Nanobody substitutions at the surface of the siderophore-iron reductase FhuF

The nanobody covers a largely helical surface of Pseudoalteromonas FhuF, where nonpolar side chains lie among several arginines and a lysine. All structures and outcomes reported here are computed, so they are plausible predictions that no experiment has checked.

Target sequence: MLPNLTPFFKQPYQAYARGVSLQSSHPTLDFAEFITSAHFVDHVTHFSRQQGVMRPRAQASVWHMHYTLSIFPSIIVSQSLLKISLPLQLHELSYEPKHMRILLPSQGSECLMDNTDSRYRGLLFDHLSPLHDCLQEQFGVKKRTLWSNCFYRLNDLFETIVQIVGPHPTLVTDRQILNHADNIAQLNNPLKFKTITCHDKNGHYQLRPECCLLHQREDGSYCHDCPKHKHHMHHVKARRHKTR

Starting nanobody: EVQLVESGGGVVQPGGSLRLSCAASGFTFRNHEDHWVRQAPGKGPEWVSSIVESGDETLYADSVKGRFTISRDNSKNTLYLQMNSLRPEDTALYYCARTDLNSGRGTLGGIPVDYSSQGTLVTVSS

This is the structural model for those sequences.
Amino acid sequence: MLPNLTPFFKQPYQAYARGVSLQSSHPTLDFAEFITSAHFVDHVTHFSRQQGVMRPRAQASVWHMHYTLSIFPSIIVSQSLLKISLPLQLHELSYEPKHMRILLPSQGSECLMDNTDSRYRGLLFDHLSPLHDCLQEQFGVKKRTLWSNCFYRLNDLFETIVQIVGPHPTLVTDRQILNHADNIAQLNNPLKFKTITCHDKNGHYQLRPECCLLHQREDGSYCHDCPKHKHHMHHVKARRHKTR
Amino acid sequence: EVQLVESGGGVVQPGGSLRLSCAASGFTFRNHEDHWVRQAPGKGPEWVSSIVESGDETLYADSVKGRFTISRDNSKNTLYLQMNSLRPEDTALYYCARTDLNSGRGTLGGIPVDYSSQGTLVTVSS
Repeated sequence: MLPNLTPFFKQPYQAYARGVSLQSSHPTLDFAEFITSAHFVDHVTHFSRQQGVMRPRAQASVWHMHYTLSIFPSIIVSQSLLKISLPLQLHELSYEPKHMRILLPSQGSECLMDNTDSRYRGLLFDHLSPLHDCLQEQFGVKKRTLWSNCFYRLNDLFETIVQIVGPHPTLVTDRQILNHADNIAQLNNPLKFKTITCHDKNGHYQLRPECCLLHQREDGSYCHDCPKHKHHMHHVKARRHKTR
Repeated sequence: EVQLVESGGGVVQPGGSLRLSCAASGFTFRNHEDHWVRQAPGKGPEWVSSIVESGDETLYADSVKGRFTISRDNSKNTLYLQMNSLRPEDTALYYCARTDLNSGRGTLGGIPVDYSSQGTLVTVSS
């Protein structure tokens, strides 16, 4: 966990901040070198095969869904609540494969411009875009699938962070701009999707822009909001207990 | 069908020990982060402990640190909670739960879970 995030990720929420740190007690690798290596292919393949996923495109998507869950909570709180620009350039990072943890050189610095573009350009264009290039090259996964995974994960975790820390105007603004702006930092916004809204007896819901391929896991099923689900109106709810 | 079935609950005196077990079936156990959650009479659910899929990183609630130990055996598809130095305030219904990548809409004790057990009662009384 980044030390300045401790006030936000109190029990029971500490696990959300596990994916980003300054230090590790486990072996680490230079991240930029790692993701271009055969060792990265082995890491992603091994991780996803443990879940019964044998097809390369699905292996990359399964790993990516885990990776984004690991790192996004710390990034959202740092950038939207603390208004810090995190040093997310791949060449500055170490990676701990065992726990899908990135190690930053610092906790970042206050963003000079108080806007979504200045806070999030590093994540989109210095971190995710080059990572997506490597995943597409090595596994044949479509970049649109990976950006759809990021769209889902960011929206899910913005909602989760609101539940952890309460509502905050910057969380609302950053989420809105990331979802809807044509450009971020004068570059095409890769998170802007034309979504499909469906209706059922429980109200309205949005389909994911692309299938995340998680249904290819052993014992997996199509996500509730998957565009490839035969019955979009059908809610496939895993047996779950209500909050509280 | 996914199932989590707990056992090992019962009545114990203060300062005693119990070991809870949670047997998993119908899913690939080693691919999930697992949790223990408890609910004392008349209170809401309280998170107790979490363990990563590899078993080598653990988290504990402050109220149980140093007394409780979470562990897992991926070869037996089983989650454990070793409870030592039990106190009357540890009296609760104990649930095991899992988290999935497609995080459900529900939470249990503040943890996003997609499946939880029915619970096993632990009573600590003289």

Numbering is sequential along each chain and follows no antibody scheme. At the start, binder E33, D56, E57 and D100 form salt bridges with target R18, K98, R101 and R217, respectively. Binder W47, L59, I111 and P112 rest against the target stretch from Q11 to Y16. Each mutant is made from, and compared with, the best design so far.

E57→Q + D114→Q is predicted to diminish binding sharply. Binder E57 pairs with target R101 and hydrogen-bonds to H26, while binder D114 has no stable partner. The mutant cannot be placed reliably on the target, possibly because neutral glutamine cannot keep the salt bridge.

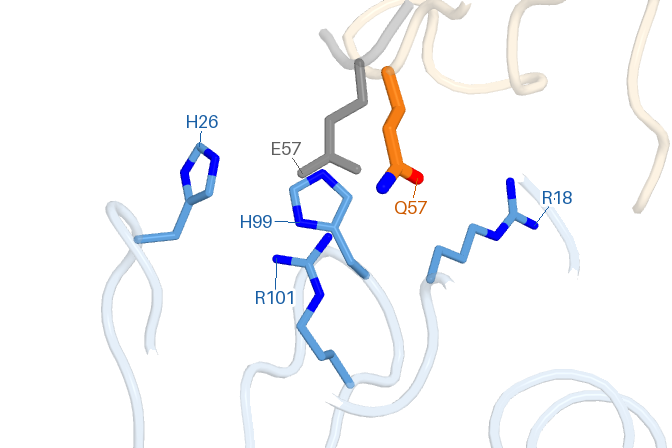
E57→Q is shown with the old side chain in gray, the new one in orange, and target R18, H26, H99 and R101 in blue. These views use one predicted model apiece and draw its polar contacts as dashes; the description keeps to bonds found in a majority of the models.

The G104→D + V113→W mutant is expected to be a much weaker binder. Neither original residue touches the target consistently, and the mutant's position is uncertain, so contacts do not explain the loss.

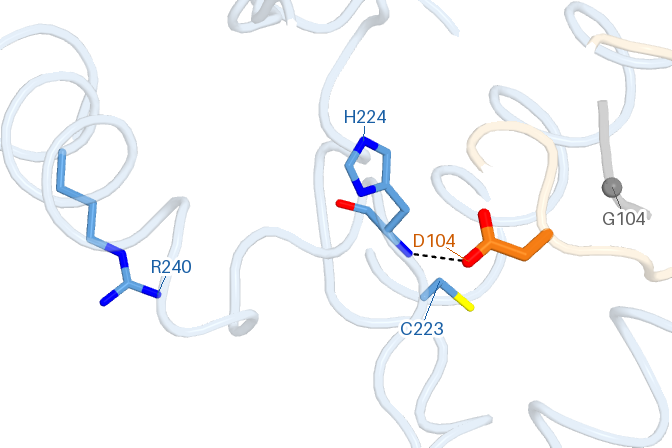
G104→D is shown with target C223, H224 and R240.

With L59→M + Y115→V, predicted binding is greatly diminished. Binder L59 lies against target Q14 and A15, whereas binder Y115 makes no lasting contact. Flexible methionine may fit less well, though no dependable model of the complex confirms this.

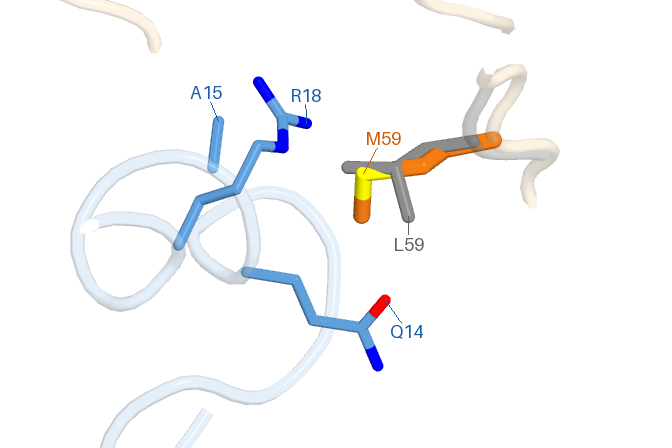
L59→M appears beside target Q14, A15 and R18.

L59→I + N102→L + D114→R is expected to give a weaker binder. Leucine cannot form the side-chain hydrogen bond from binder N102 to target R208, and the arginine adds positive charge against a basic surface. Either could matter, but the new contacts are unresolved.

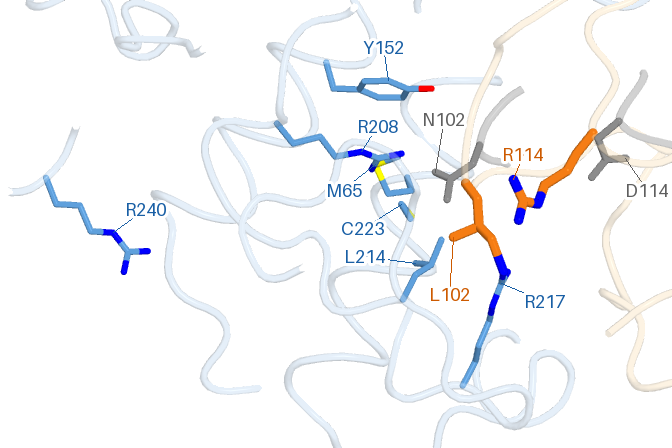
N102→L and D114→R are shown with target residues including R208, L214 and R217.

D100→Y + T107→D is predicted to diminish binding severely. Binder T107 has no regular contact, so losing the salt bridge from binder D100 to target R217 is the likelier explanation. No clear binding mode emerges.

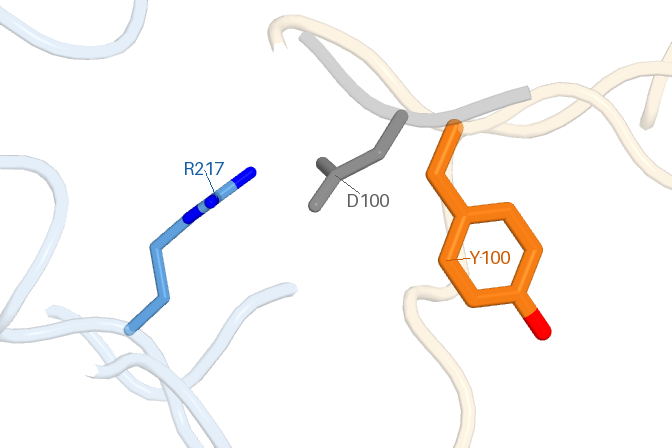
D100→Y appears beside target R217.

T28→H + D56→F + L101→I is expected to make a far weaker binder. Binder T28 only grazes the target, but D56 bonds with target K98 and H99, and binder L101 sits against target H66 and L214. The mutant's placement is unreliable, and either the lost charge or the altered branching could be responsible.

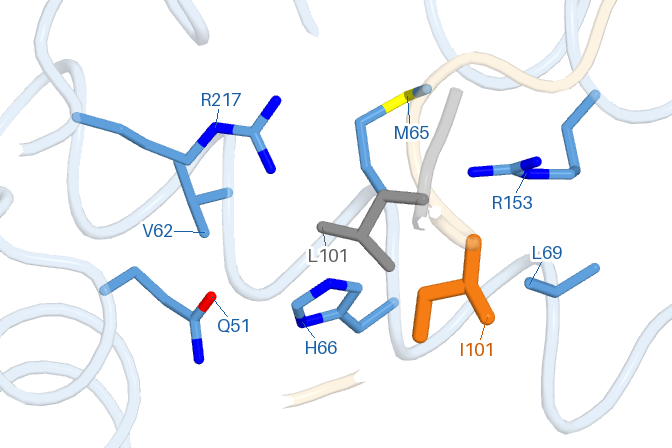
Binder L101→I is shown with target residues including H66 and R153.

N102→I + G104→P is predicted to boost binding, and both substitutions are carried forward. The nanobody shifts on the target. Binder residue 102 trades its hydrogen bond to target R208 for packing against F47, Q51, V62 and L214, and its backbone bonds to target R153, as that of binder L101 did before. Binder P104 reaches target L69, where glycine had no steady partner. Better coverage of this nonpolar patch probably explains the gain, and proline may also stiffen the loop, but the two contributions cannot be separated.

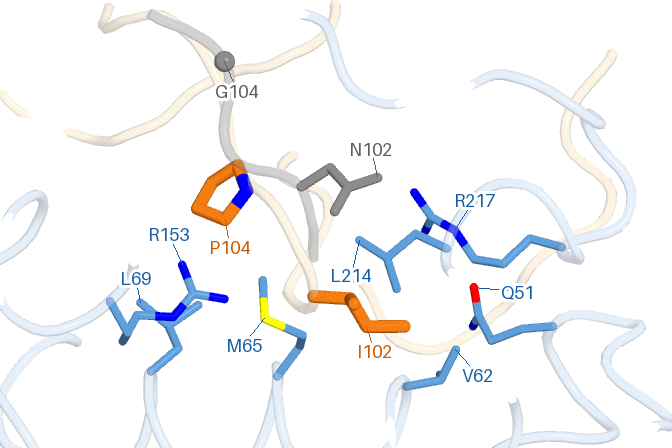
N102→I and G104→P are shown with target residues including V62, L69, R153 and L214, with the old binder laid onto the new pose.

The E57→I + I102→F mutant is expected to be a much weaker binder. It removes the charge that pairs with target R101 and puts a bulky ring where isoleucine fits against target V62 and L214. Crowding is possible, but there is no trustworthy structure to show it.

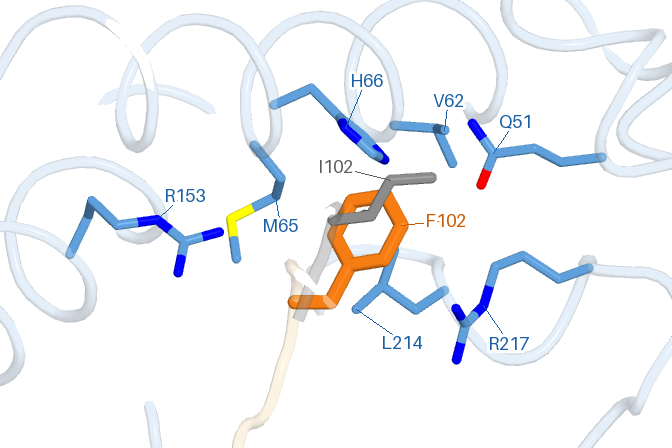
I102→F is shown with target residues including Q51, V62 and L214.

For E33→M + E57→I + P104→V, the prediction is sharply diminished binding, with no settled orientation. The acids that pair with target R18 and R101 are both gone, along with the proline against target L69. Nonpolar side chains are probably poor partners for these arginines.

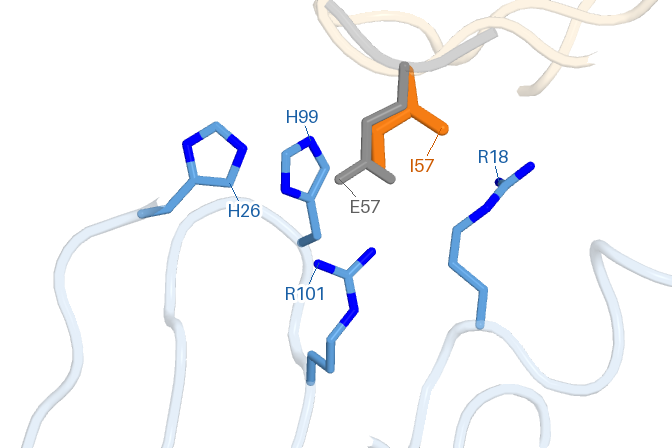
E57→I is shown with target R18, H26, H99 and R101, with the mutant laid onto the earlier design's pose.

R30→T + E57→L is predicted to diminish binding greatly. Binder R30 lies against target Q50, which the shorter threonine may not reach, and leucine offers target R101 no countercharge. The mutant's own contacts remain uncertain.

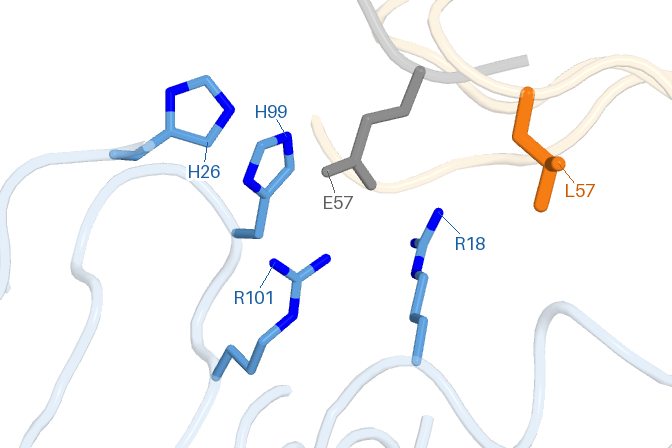
E57→L appears with target R18, H26, H99 and R101.

R30→K + N31→D + P104→G is expected to yield a far weaker binder. The original residues touch target Q50, F47 and L69, respectively. Aspartate may be unwelcome beside the aromatic ring, and glycine may loosen the loop, although the complex cannot be modelled with confidence.

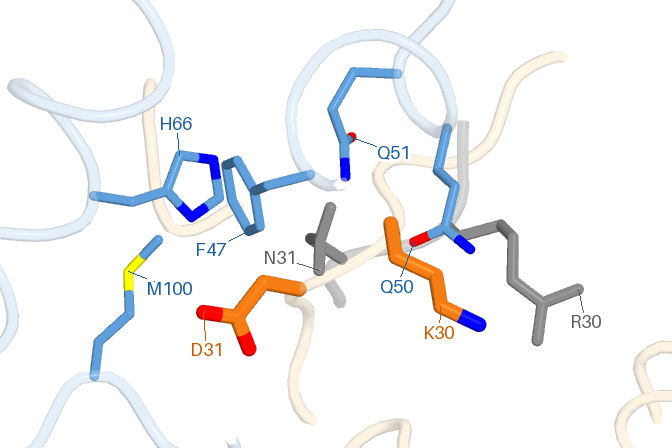
N31→D and R30→K are shown with target residues including F47, Q50 and Q51.

With F29→L + S103→N + G109→L, binding receives a predicted boost, and this mutant becomes the best design so far. Binder residue 29 moves its contact from target Q51 to R217. Binder residue 103 exchanges a hydrogen bond to target R208 for packing against M65 and L214, while binder L109 merely brushes target P12 and Y13. Elsewhere, binder I102 gains contact with target R217, hydrogen bonds form to target Q11 and Y16, and contacts from binder T28 and W47 to target E218 and Q14 are lost. Closer packing around the nonpolar patch may underlie the gain, but no substitution is isolated.

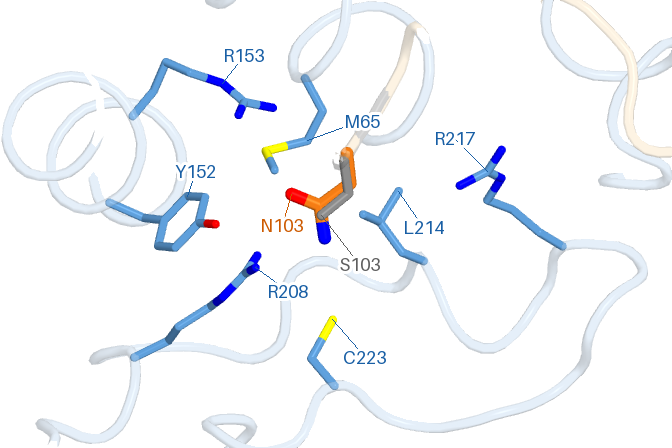
S103→N is shown with target residues including M65, R208 and L214.

The double reversion N103→S + L109→G is expected to be a weaker binder. Serine only skims the target where asparagine lay against M65 and L214, and binder I102 loses target R217, although some contacts form elsewhere. Binder residue 109 is marginal in either form, which suggests that position 103 matters more.

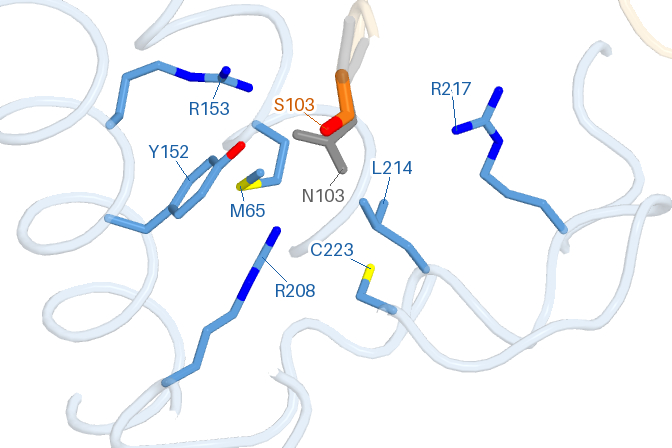
N103→S is shown with target residues including M65, Y152 and L214.

I102→F + L109→G is predicted to diminish binding steeply, and it leaves the nanobody's position undefined. Binder I102 is surrounded by target F47, Q51, V62, L214 and R217. Both mutants with phenylalanine here fare badly, consistent with a site too tight for the ring.

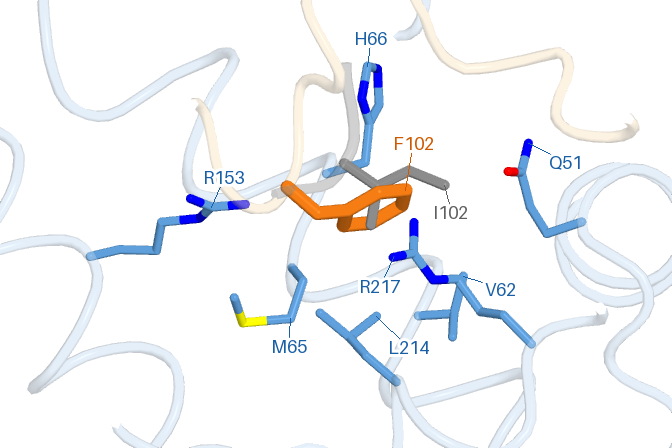
I102→F appears with target residues including V62, L214 and R217.

E57→I + L109→G is expected to produce a much weaker binder, again without a reliable placement. Binder E57 rests on target H99 and pairs with R101. Every mutant lacking this glutamate suffers a large loss, which points to a need for its charge, though it is never changed alone.

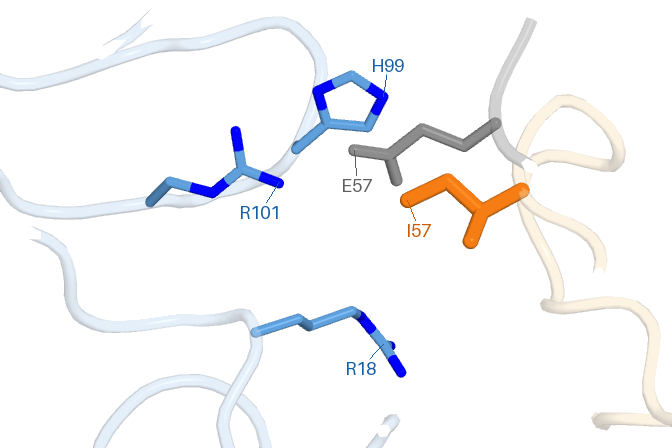
E57→I appears beside target R18, H99 and R101.

The T28→S + L59→N + P112→A mutant is expected to be a far weaker binder. Binder T28 only grazes target E218, and binder L59 now lightly touches target Q14 and A15, but binder P112 sits against target Y16. Alanine may give up that packing, and polar asparagine may be a poor replacement for leucine, though the mutant's position is too uncertain to tell.

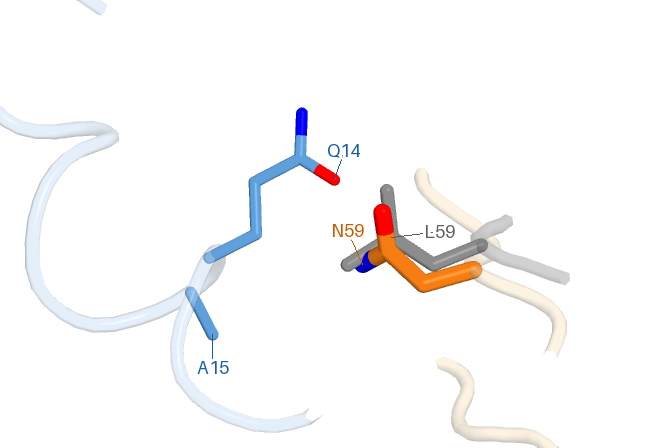
L59→N is shown with target Q14 and A15.

S54→T + L109→G is predicted to boost binding, and both substitutions are kept. Binder S54 has no consistent partner, whereas threonine leans on target K98 and hydrogen-bonds to H99. Binder V52 also regains target R18, while hydrogen bonds to target Q11 and Y16 are lost. Since binder residue 109 hardly meets the target, threonine, which adds a methyl group while keeping a hydroxyl, is the likelier source of the gain.

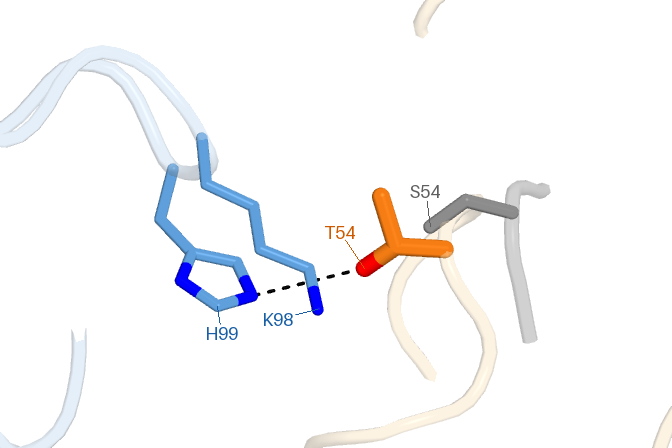
S54→T appears beside target K98 and H99.

This mutant is the best design overall. It differs from the start by F29→L + S54→T + N102→I + S103→N + G104→P, has a confidently modelled interface, and is expected to be a much stronger binder than the starting nanobody.

Final nanobody: EVQLVESGGGVVQPGGSLRLSCAASGFTLRNHEDHWVRQAPGKGPEWVSSIVETGDETLYADSVKGRFTISRDNSKNTLYLQMNSLRPEDTALYYCARTDLINPRGTLGGIPVDYSSQGTLVTVSS

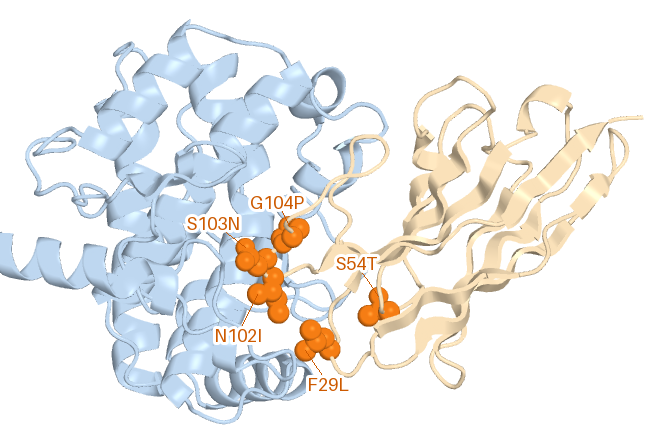
The final complex is shown with the target in pale blue, the binder in pale orange, and the side chains that differ from the start as orange spheres.

The predictions favor a binder that matches the target's positive charges and covers its nonpolar patch. Acids at binder positions 33, 56, 57 and 100 pair with target R18, K98, R101 and R217, with the most consistent evidence for E57. On the patch, the favored binder residues are isoleucine at 102, asparagine at 103, which in the final design also hydrogen-bonds to target Y152, and proline at 104. Threonine suits binder position 54, and nonpolar binder W47, L59, I111 and P112 cover the target from Q11 to Y16. The changes to avoid are removing the paired acids, placing phenylalanine at 102, shortening 103 to serine, and replacing binder L59 or P104. Because every mutant combines substitutions, each of these preferences remains an inference.